User: What surface does this nanobody cover on its target, a DUF1353 domain-containing protein from Fusobacterium?

Target: MPELDEFNLKYYDGKDFVLEKDYRYMVGEKLIHIPAGFKCDLASVPRVFRNIINTYGDHTKAAVIHDFLYRNGNKIGVTRKEADKVFLAVMKEQGVGFFKRQLMYRAVRTFGMFAYKED

Starting nanobody: QVQLVESGGGSVQAGGSLRLSCAASGNTSSIRVIGWFRQAPGKEREGVAALRPSSGKTYYADSVKGRFTVSLDNAKNTVYLQMNSLKPEDTALYYCAAVRKDSPYGFGGIGRIDYWGQGTQVTVSA

Predicted structure:
Amino acid sequence: MPELDEFNLKYYDGKDFVLEKDYRYMVGEKLIHIPAGFKCDLASVPRVFRNIINTYGDHTKAAVIHDFLYRNGNKIGVTRKEADKVFLAVMKEQGVGFFKRQLMYRAVRTFGMFAYKED
Amino acid sequence: QVQLVESGGGSVQAGGSLRLSCAASGNTSSIRVIGWFRQAPGKEREGVAALRPSSGKTYYADSVKGRFTVSLDNAKNTVYLQMNSLKPEDTALYYCAAVRKDSPYGFGGIGRIDYWGQGTQVTVSA
């Protein structure tokens, strides 16, 4: 079981998701530890992805983990490629349908290069 | 406020090399990431290579790793894409692209490009 904590996410008007408690998730041997207060800025999400990401659903855990890894993953040795694979793996584990998770995975593979924080 | 102008496109046979240039002008100190996208006929535009001016760190699409090299000449505010061992699959319109320092990382930044060049055509014949 890859989840180590309950997922406690709060939605704020003004287009944010905020993690209310620490959330830890194991992918292979890597511990992904997202601290309480982590904020996903949904207002900045490009229009083409907004209808998918900004709706709470089966993809939401994967999206929060992916956003964290793009912004912080370099510090714990997670590359962009690994973060995108984690995104796909978590979506599968959370029951996101095949076509939806492949579309979302392809989107981050294709368009994520400039959004990954290397430092 | 930032202008990007590509040059160096052309036709080459498979196995050949080309070097693309992207001259940046205007408020170039505001650029966080600069690099290259490409779009082949009938396909989505895709990231090819990127460079972070503050650290010199570079990024490549898997399909071009080992064949393409992105570099920056700070004195000329020019980014280059050296393309070696070219394949017909590399045929595309190549765009210089840049993202500002204040642009978000993460999902807010995926697919967000602040400045685009007009593109330069690369054609690789078999």

Advisor: It covers a largely helical surface and the target's C-terminal tail. Several binder side chains surround target Phe114, CDR2 meets target Glu118 and Asp119, and CDR3 reaches target Ile53, Ala63 and Asp67. All structures and outcomes here are computed predictions, not measurements. Numbering is sequential along each chain, without an antibody scheme.

User: In the binder, what happens with tyrosine in place of Pro104 and valine in place of Gly108?

Advisor: Predicted affinity decreases sharply from the start. In CDR3, Pro104 rests on target Ser44, which Gly108 grazes. Larger residues may crowd the loop, but no reliable pose shows this.

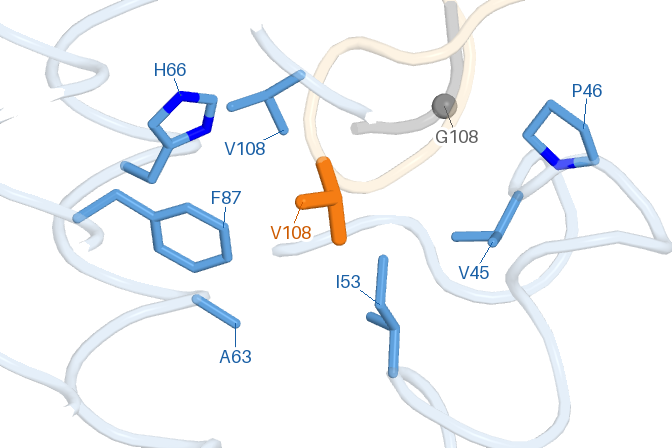
Valine in place of Gly108, overlaid on the earlier pose near target Val45 and Ala63, with old side chains gray, new orange and target residues blue. Only one of the repeated predictions is pictured each time, with dashes for its possible hydrogen bonds; some don't hold up in repeat predictions, and the text doesn't count them.

User: And serine in place of Ala97, with isoleucine in place of Val99?

Advisor: This candidate is far less likely to bind, by the model. Both original CDR3 residues lie against target Phe114. Added polarity or bulk may suit that ring poorly, though the new contacts are uncertain.

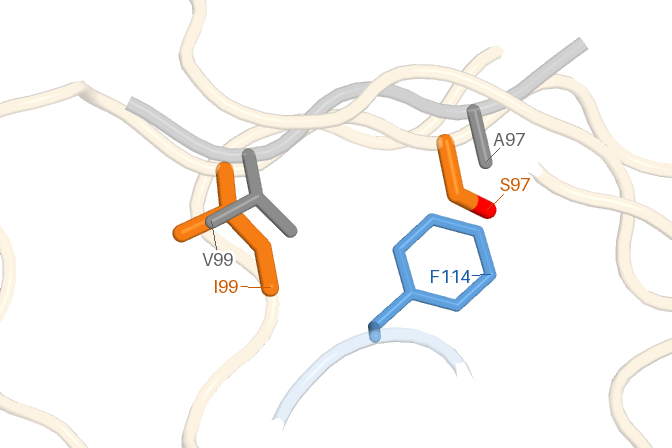
Serine in place of Ala97 and isoleucine in place of Val99, with target Phe114.

User: What about leucine in place of Gly35 and asparagine in place of Gly106?

Advisor: Predicted affinity falls steeply, with no dependable pose. Gly35 in CDR1 brushes target Phe114, while Gly106 in CDR3 forms a backbone hydrogen bond with target Ala115. Either site may lack room for a side chain.

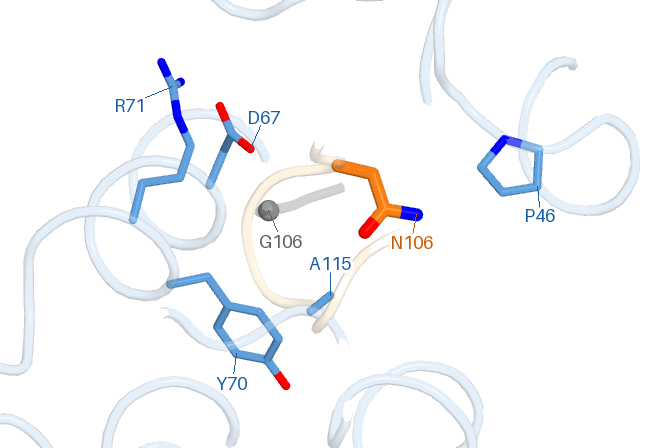
Asparagine in place of Gly106, overlaid on the earlier pose near target Tyr70 and Ala115.

User: Valine in place of Ile34 and asparagine in place of Gly109?

Advisor: The model finds binding much less likely and cannot place the nanobody reliably. Ile34 only skims target Phe114, as Gly109 does target Ala115, so contacts do not explain the loss.

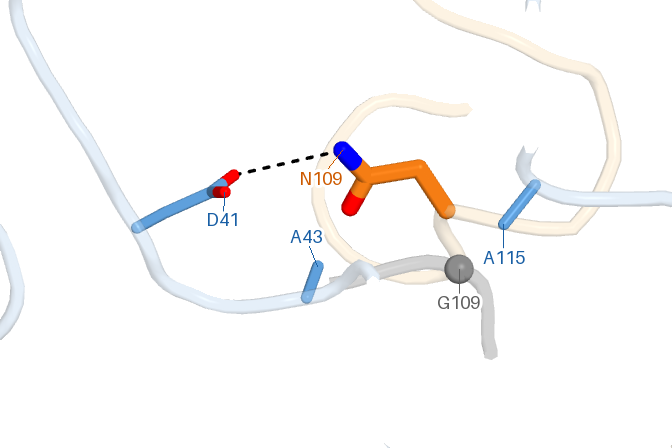
Asparagine in place of Gly109, with target Asp41 and Ala115.

User: Valine in place of Arg32 and glutamate in place of Gly109?

Advisor: Again predicted affinity decreases greatly, leaving the pose unclear. Valine cannot reproduce the arginine's hydrogen bond to the backbone of target Phe114. Both replacements of Gly109 accompany losses, so CDR3 may need its flexibility.

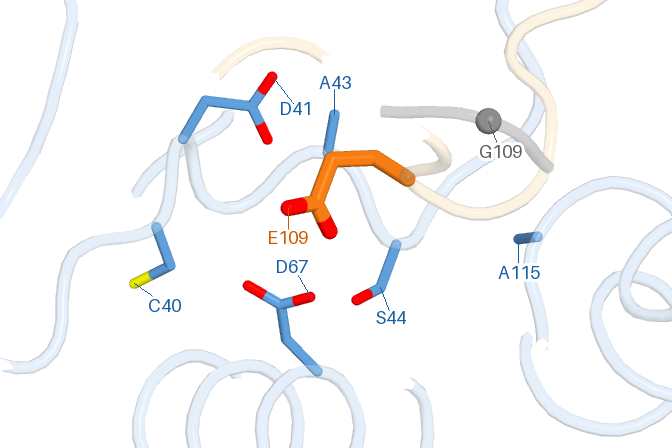
Glutamate in place of Gly109, with target Asp41, Asp67 and Ala115.

User: How about valine in place of Gly35 and aspartate in place of Tyr105?

Advisor: Binding becomes far less likely, by the model. Tyr105 lies against target Tyr116 and Lys117, packing that a short carboxylate probably cannot supply. Valine might also crowd target Phe114, but no trustworthy pose emerges.

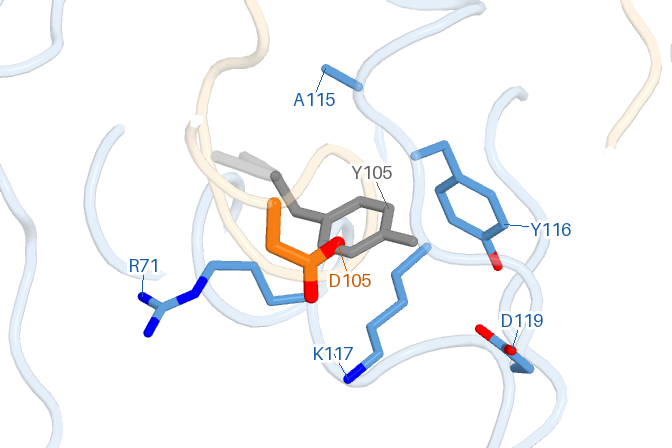
Aspartate in place of Tyr105, overlaid on the earlier pose near target Tyr116 and Lys117.

User: Tyrosine in place of Gly35 and valine in place of Tyr59?

Advisor: There is a large decrease in predicted affinity. The pose shifts, and position 59 in CDR2 leaves target Glu118 for Thr110 and Phe114. Tyr35 makes only glancing contact, while binder Phe37 loses target Phe114 and binder Ala50 loses target Met113.

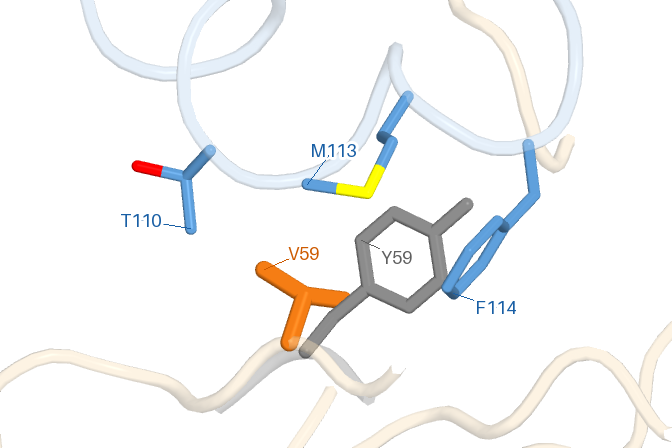
Valine in place of Tyr59 near target Thr110 and Phe114, with the old binder overlaid on the new pose.

User: Leucine in place of Ala50 and isoleucine in place of Val99?

Advisor: Predicted affinity drops heavily. Ala50 sits against target Met113 and Phe114, and Val99 touches the same ring. The pose is unresolved, but this cluster may already be full.

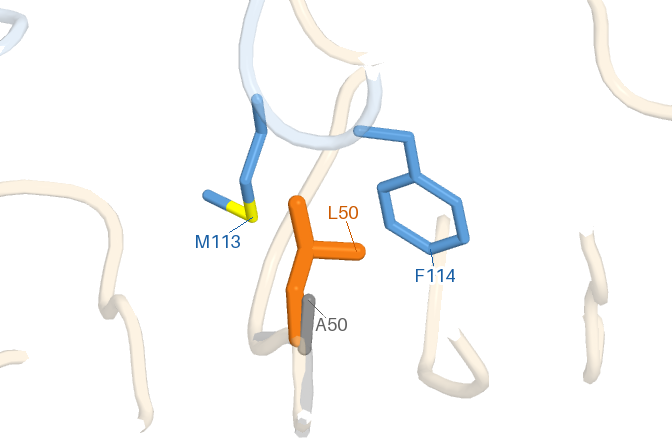
Leucine in place of Ala50, overlaid on the earlier pose near target Met113 and Phe114.

User: What about serine in place of Lys57 and alanine in place of Gly108?

Advisor: Predicted affinity increases, and this candidate replaces the start as the current lead. Lys57's salt bridge to target Glu118 gives way to hydrogen bonds from binder Ser57 and Ser55. Where glycine made little contact, Ala108 meets target Ala63 and hydrogen-bonds through its backbone to target His66 and Asp67. Together these gains may outweigh lost framework contacts with target Thr110 and Lys81.

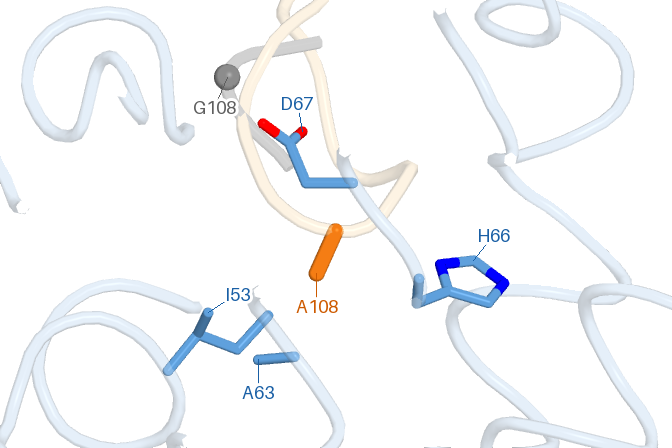
Alanine in place of Gly108 near target Ala63, His66 and Asp67, with the old binder overlaid on the new pose.

User: Asparagine in place of Arg52 and tryptophan in place of Tyr59?

Advisor: By the model, this is far less likely to bind than the current lead, and its placement is uncertain. Arg52 hydrogen-bonds to the target backbone at Met113 and Tyr116. Tyr59 contacts target Arg80 and Met113 and hydrogen-bonds to Glu118, a role that bulkier tryptophan, lacking the hydroxyl, may not fill.

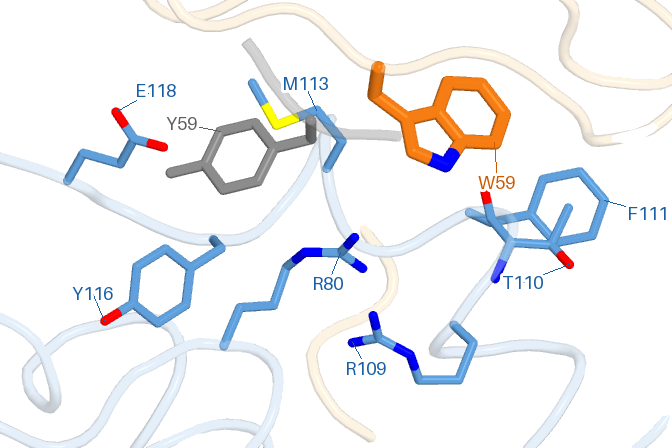
Tryptophan in place of Tyr59, with target Arg80, Met113 and Glu118.

User: Asparagine in place of Tyr105 and glutamate in place of Phe107?

Advisor: Predicted affinity plunges, and no reliable pose remains. In the current lead, Tyr105 leans on target Arg71 and Lys117, while Phe107 occupies a mostly hydrophobic target pocket including Phe17, Leu42, Ile53 and Val64. Burying a negative charge there, near target Asp67, is probably costly.

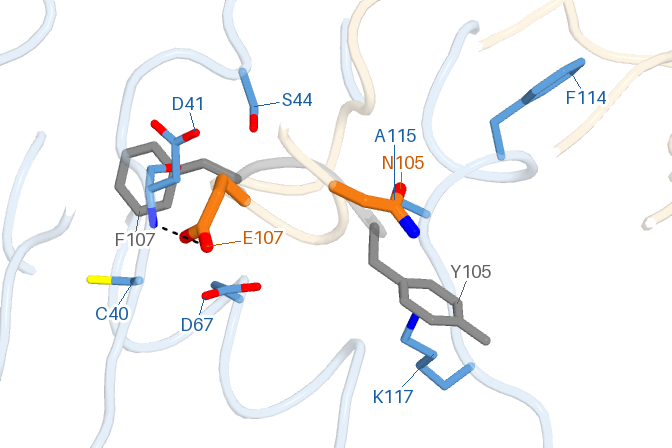
Glutamate in place of Phe107 and asparagine in place of Tyr105, with target Cys40, Asp67 and Lys117.

User: And glycine in place of Phe107, with phenylalanine in place of Gly111?

Advisor: The model rates binding less likely. The pose shifts, and Gly107 offers only a backbone hydrogen bond to target Asp67. Position 111, previously hardly engaged, now meets target Pro46, Ala107 and Phe111, apparently too little to offset the lost pocket packing.

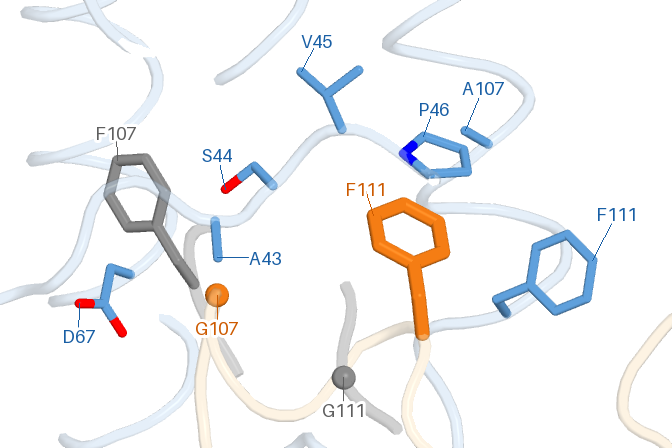
Glycine in place of Phe107 and phenylalanine in place of Gly111, with target Pro46, Asp67 and Phe111.

User: Valine in place of Arg52 and leucine in place of Ile110?

Advisor: This candidate is more likely to bind, by the model, and becomes the current lead. Val52 trades arginine's hydrogen bonds for packing against target Glu118. Leu110 keeps target Phe49, Ile53 and Ala107 but gives up Pro46, Val108 and Phe111. Leucine may fit this hydrophobic patch more comfortably, though the contacts do not explain the gain, and neither substitution is tested alone.

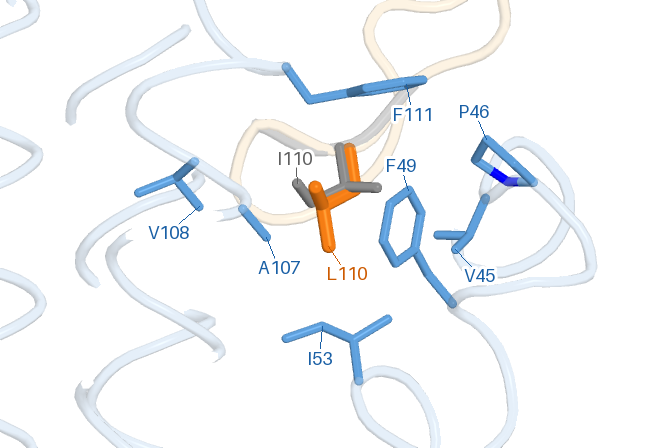
Leucine in place of Ile110, with target Phe49, Ile53 and Ala107.

User: Glutamine in place of Pro104 and leucine in place of Tyr105?

Advisor: Predicted affinity decreases. Gln104 only brushes target Ser44, where proline sat firmly, and Leu105 exchanges target Lys117 for Tyr70. New hydrogen bonds appear elsewhere, but the loop may miss proline's rigidity or tyrosine's broad ring.

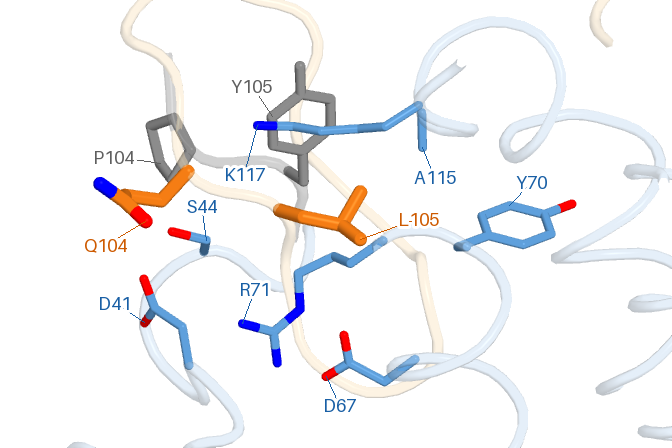
Leucine in place of Tyr105 and glutamine in place of Pro104, with target Ser44, Tyr70 and Arg71.

User: How about tyrosine in place of Gly111 and glycine in place of Arg112?

Advisor: Modelled binding is much less likely. Both originals lightly touch target Ser44 and Pro46, and neither replacement holds a steady contact. Binder Val52 and Ser55 also lose target Glu118, suggesting a disturbance beyond CDR3.

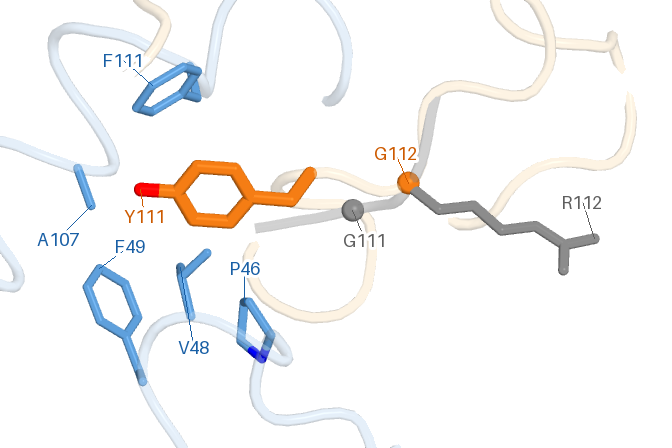
Tyrosine in place of Gly111 and glycine in place of Arg112 near target Pro46 and Phe49, with the old binder overlaid on the new pose.

User: Alanine in place of Gly35 and tryptophan in place of Tyr59?

Advisor: Predicted affinity decreases steeply, without a credible pose. Even a methyl group may crowd target Phe114, or tryptophan may forfeit tyrosine's hydrogen bond to target Glu118.

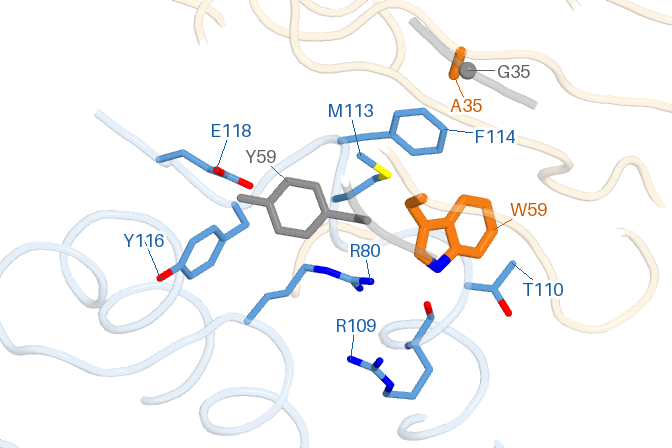
Tryptophan in place of Tyr59 and alanine in place of Gly35, with target Phe114 and Glu118.

User: Alanine in place of Gly111 and threonine in place of Ile113?

Advisor: The model makes this candidate far less likely to bind and leaves its contacts uncertain. Ile113 lies against target Phe114, and threonine offers less hydrophobic surface. Alanine might also restrict the loop near target Ser44 and Pro46.

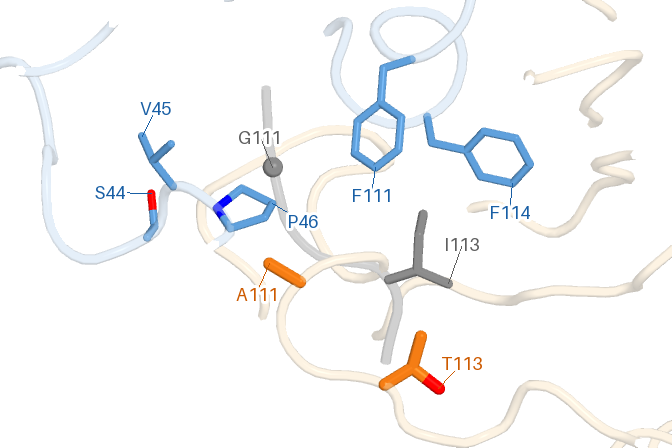
Alanine in place of Gly111 and threonine in place of Ile113, overlaid on the earlier pose near target Pro46 and Phe114.

User: Which design is best overall, and what does this target want?

Advisor: The design carrying Val52, Ser57, Ala108 and Leu110 is best, with a confidently modelled interface and far higher predicted affinity than the start.

Final nanobody: QVQLVESGGGSVQAGGSLRLSCAASGNTSSIRVIGWFRQAPGKEREGVAALVPSSGSTYYADSVKGRFTVSLDNAKNTVYLQMNSLKPEDTALYYCAAVRKDSPYGFAGLGRIDYWGQGTQVTVSA

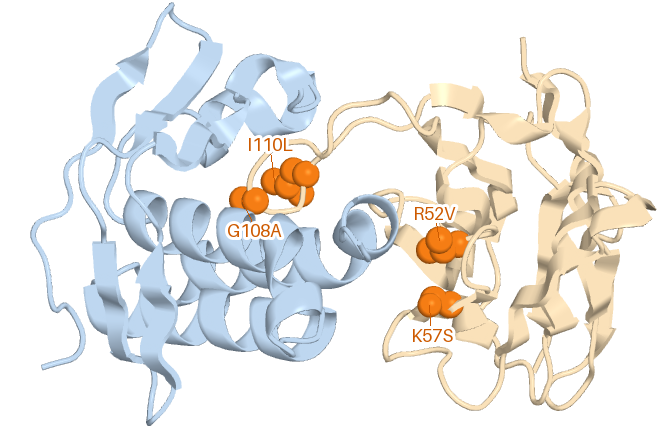
The final complex, with the target pale blue, the binder pale orange and side chains differing from the start as orange spheres.

The predictions favor a snug hydrophobic cradle for target Phe114, formed by binder Val33, Phe37, Ala50, Ala97, Val99 and Ile113. In CDR3, they favor aromatic Phe107 in the target's pocket, small Ala108 beside it and aliphatic Leu110, supported by Pro104 and Tyr105. Target Glu118 suits hydroxyl groups from binder Ser55, Ser57 and Tyr59, with Val52 alongside, while binder Asp62 pairs with target Arg109.

Because substitutions come in pairs, single-position preferences remain inferences. Still, the predictions argue against adding bulk or polarity around target Phe114, removing the ring of binder Phe107, replacing binder Tyr59, or enlarging the binder's glycines at 35, 106, 109 and 111.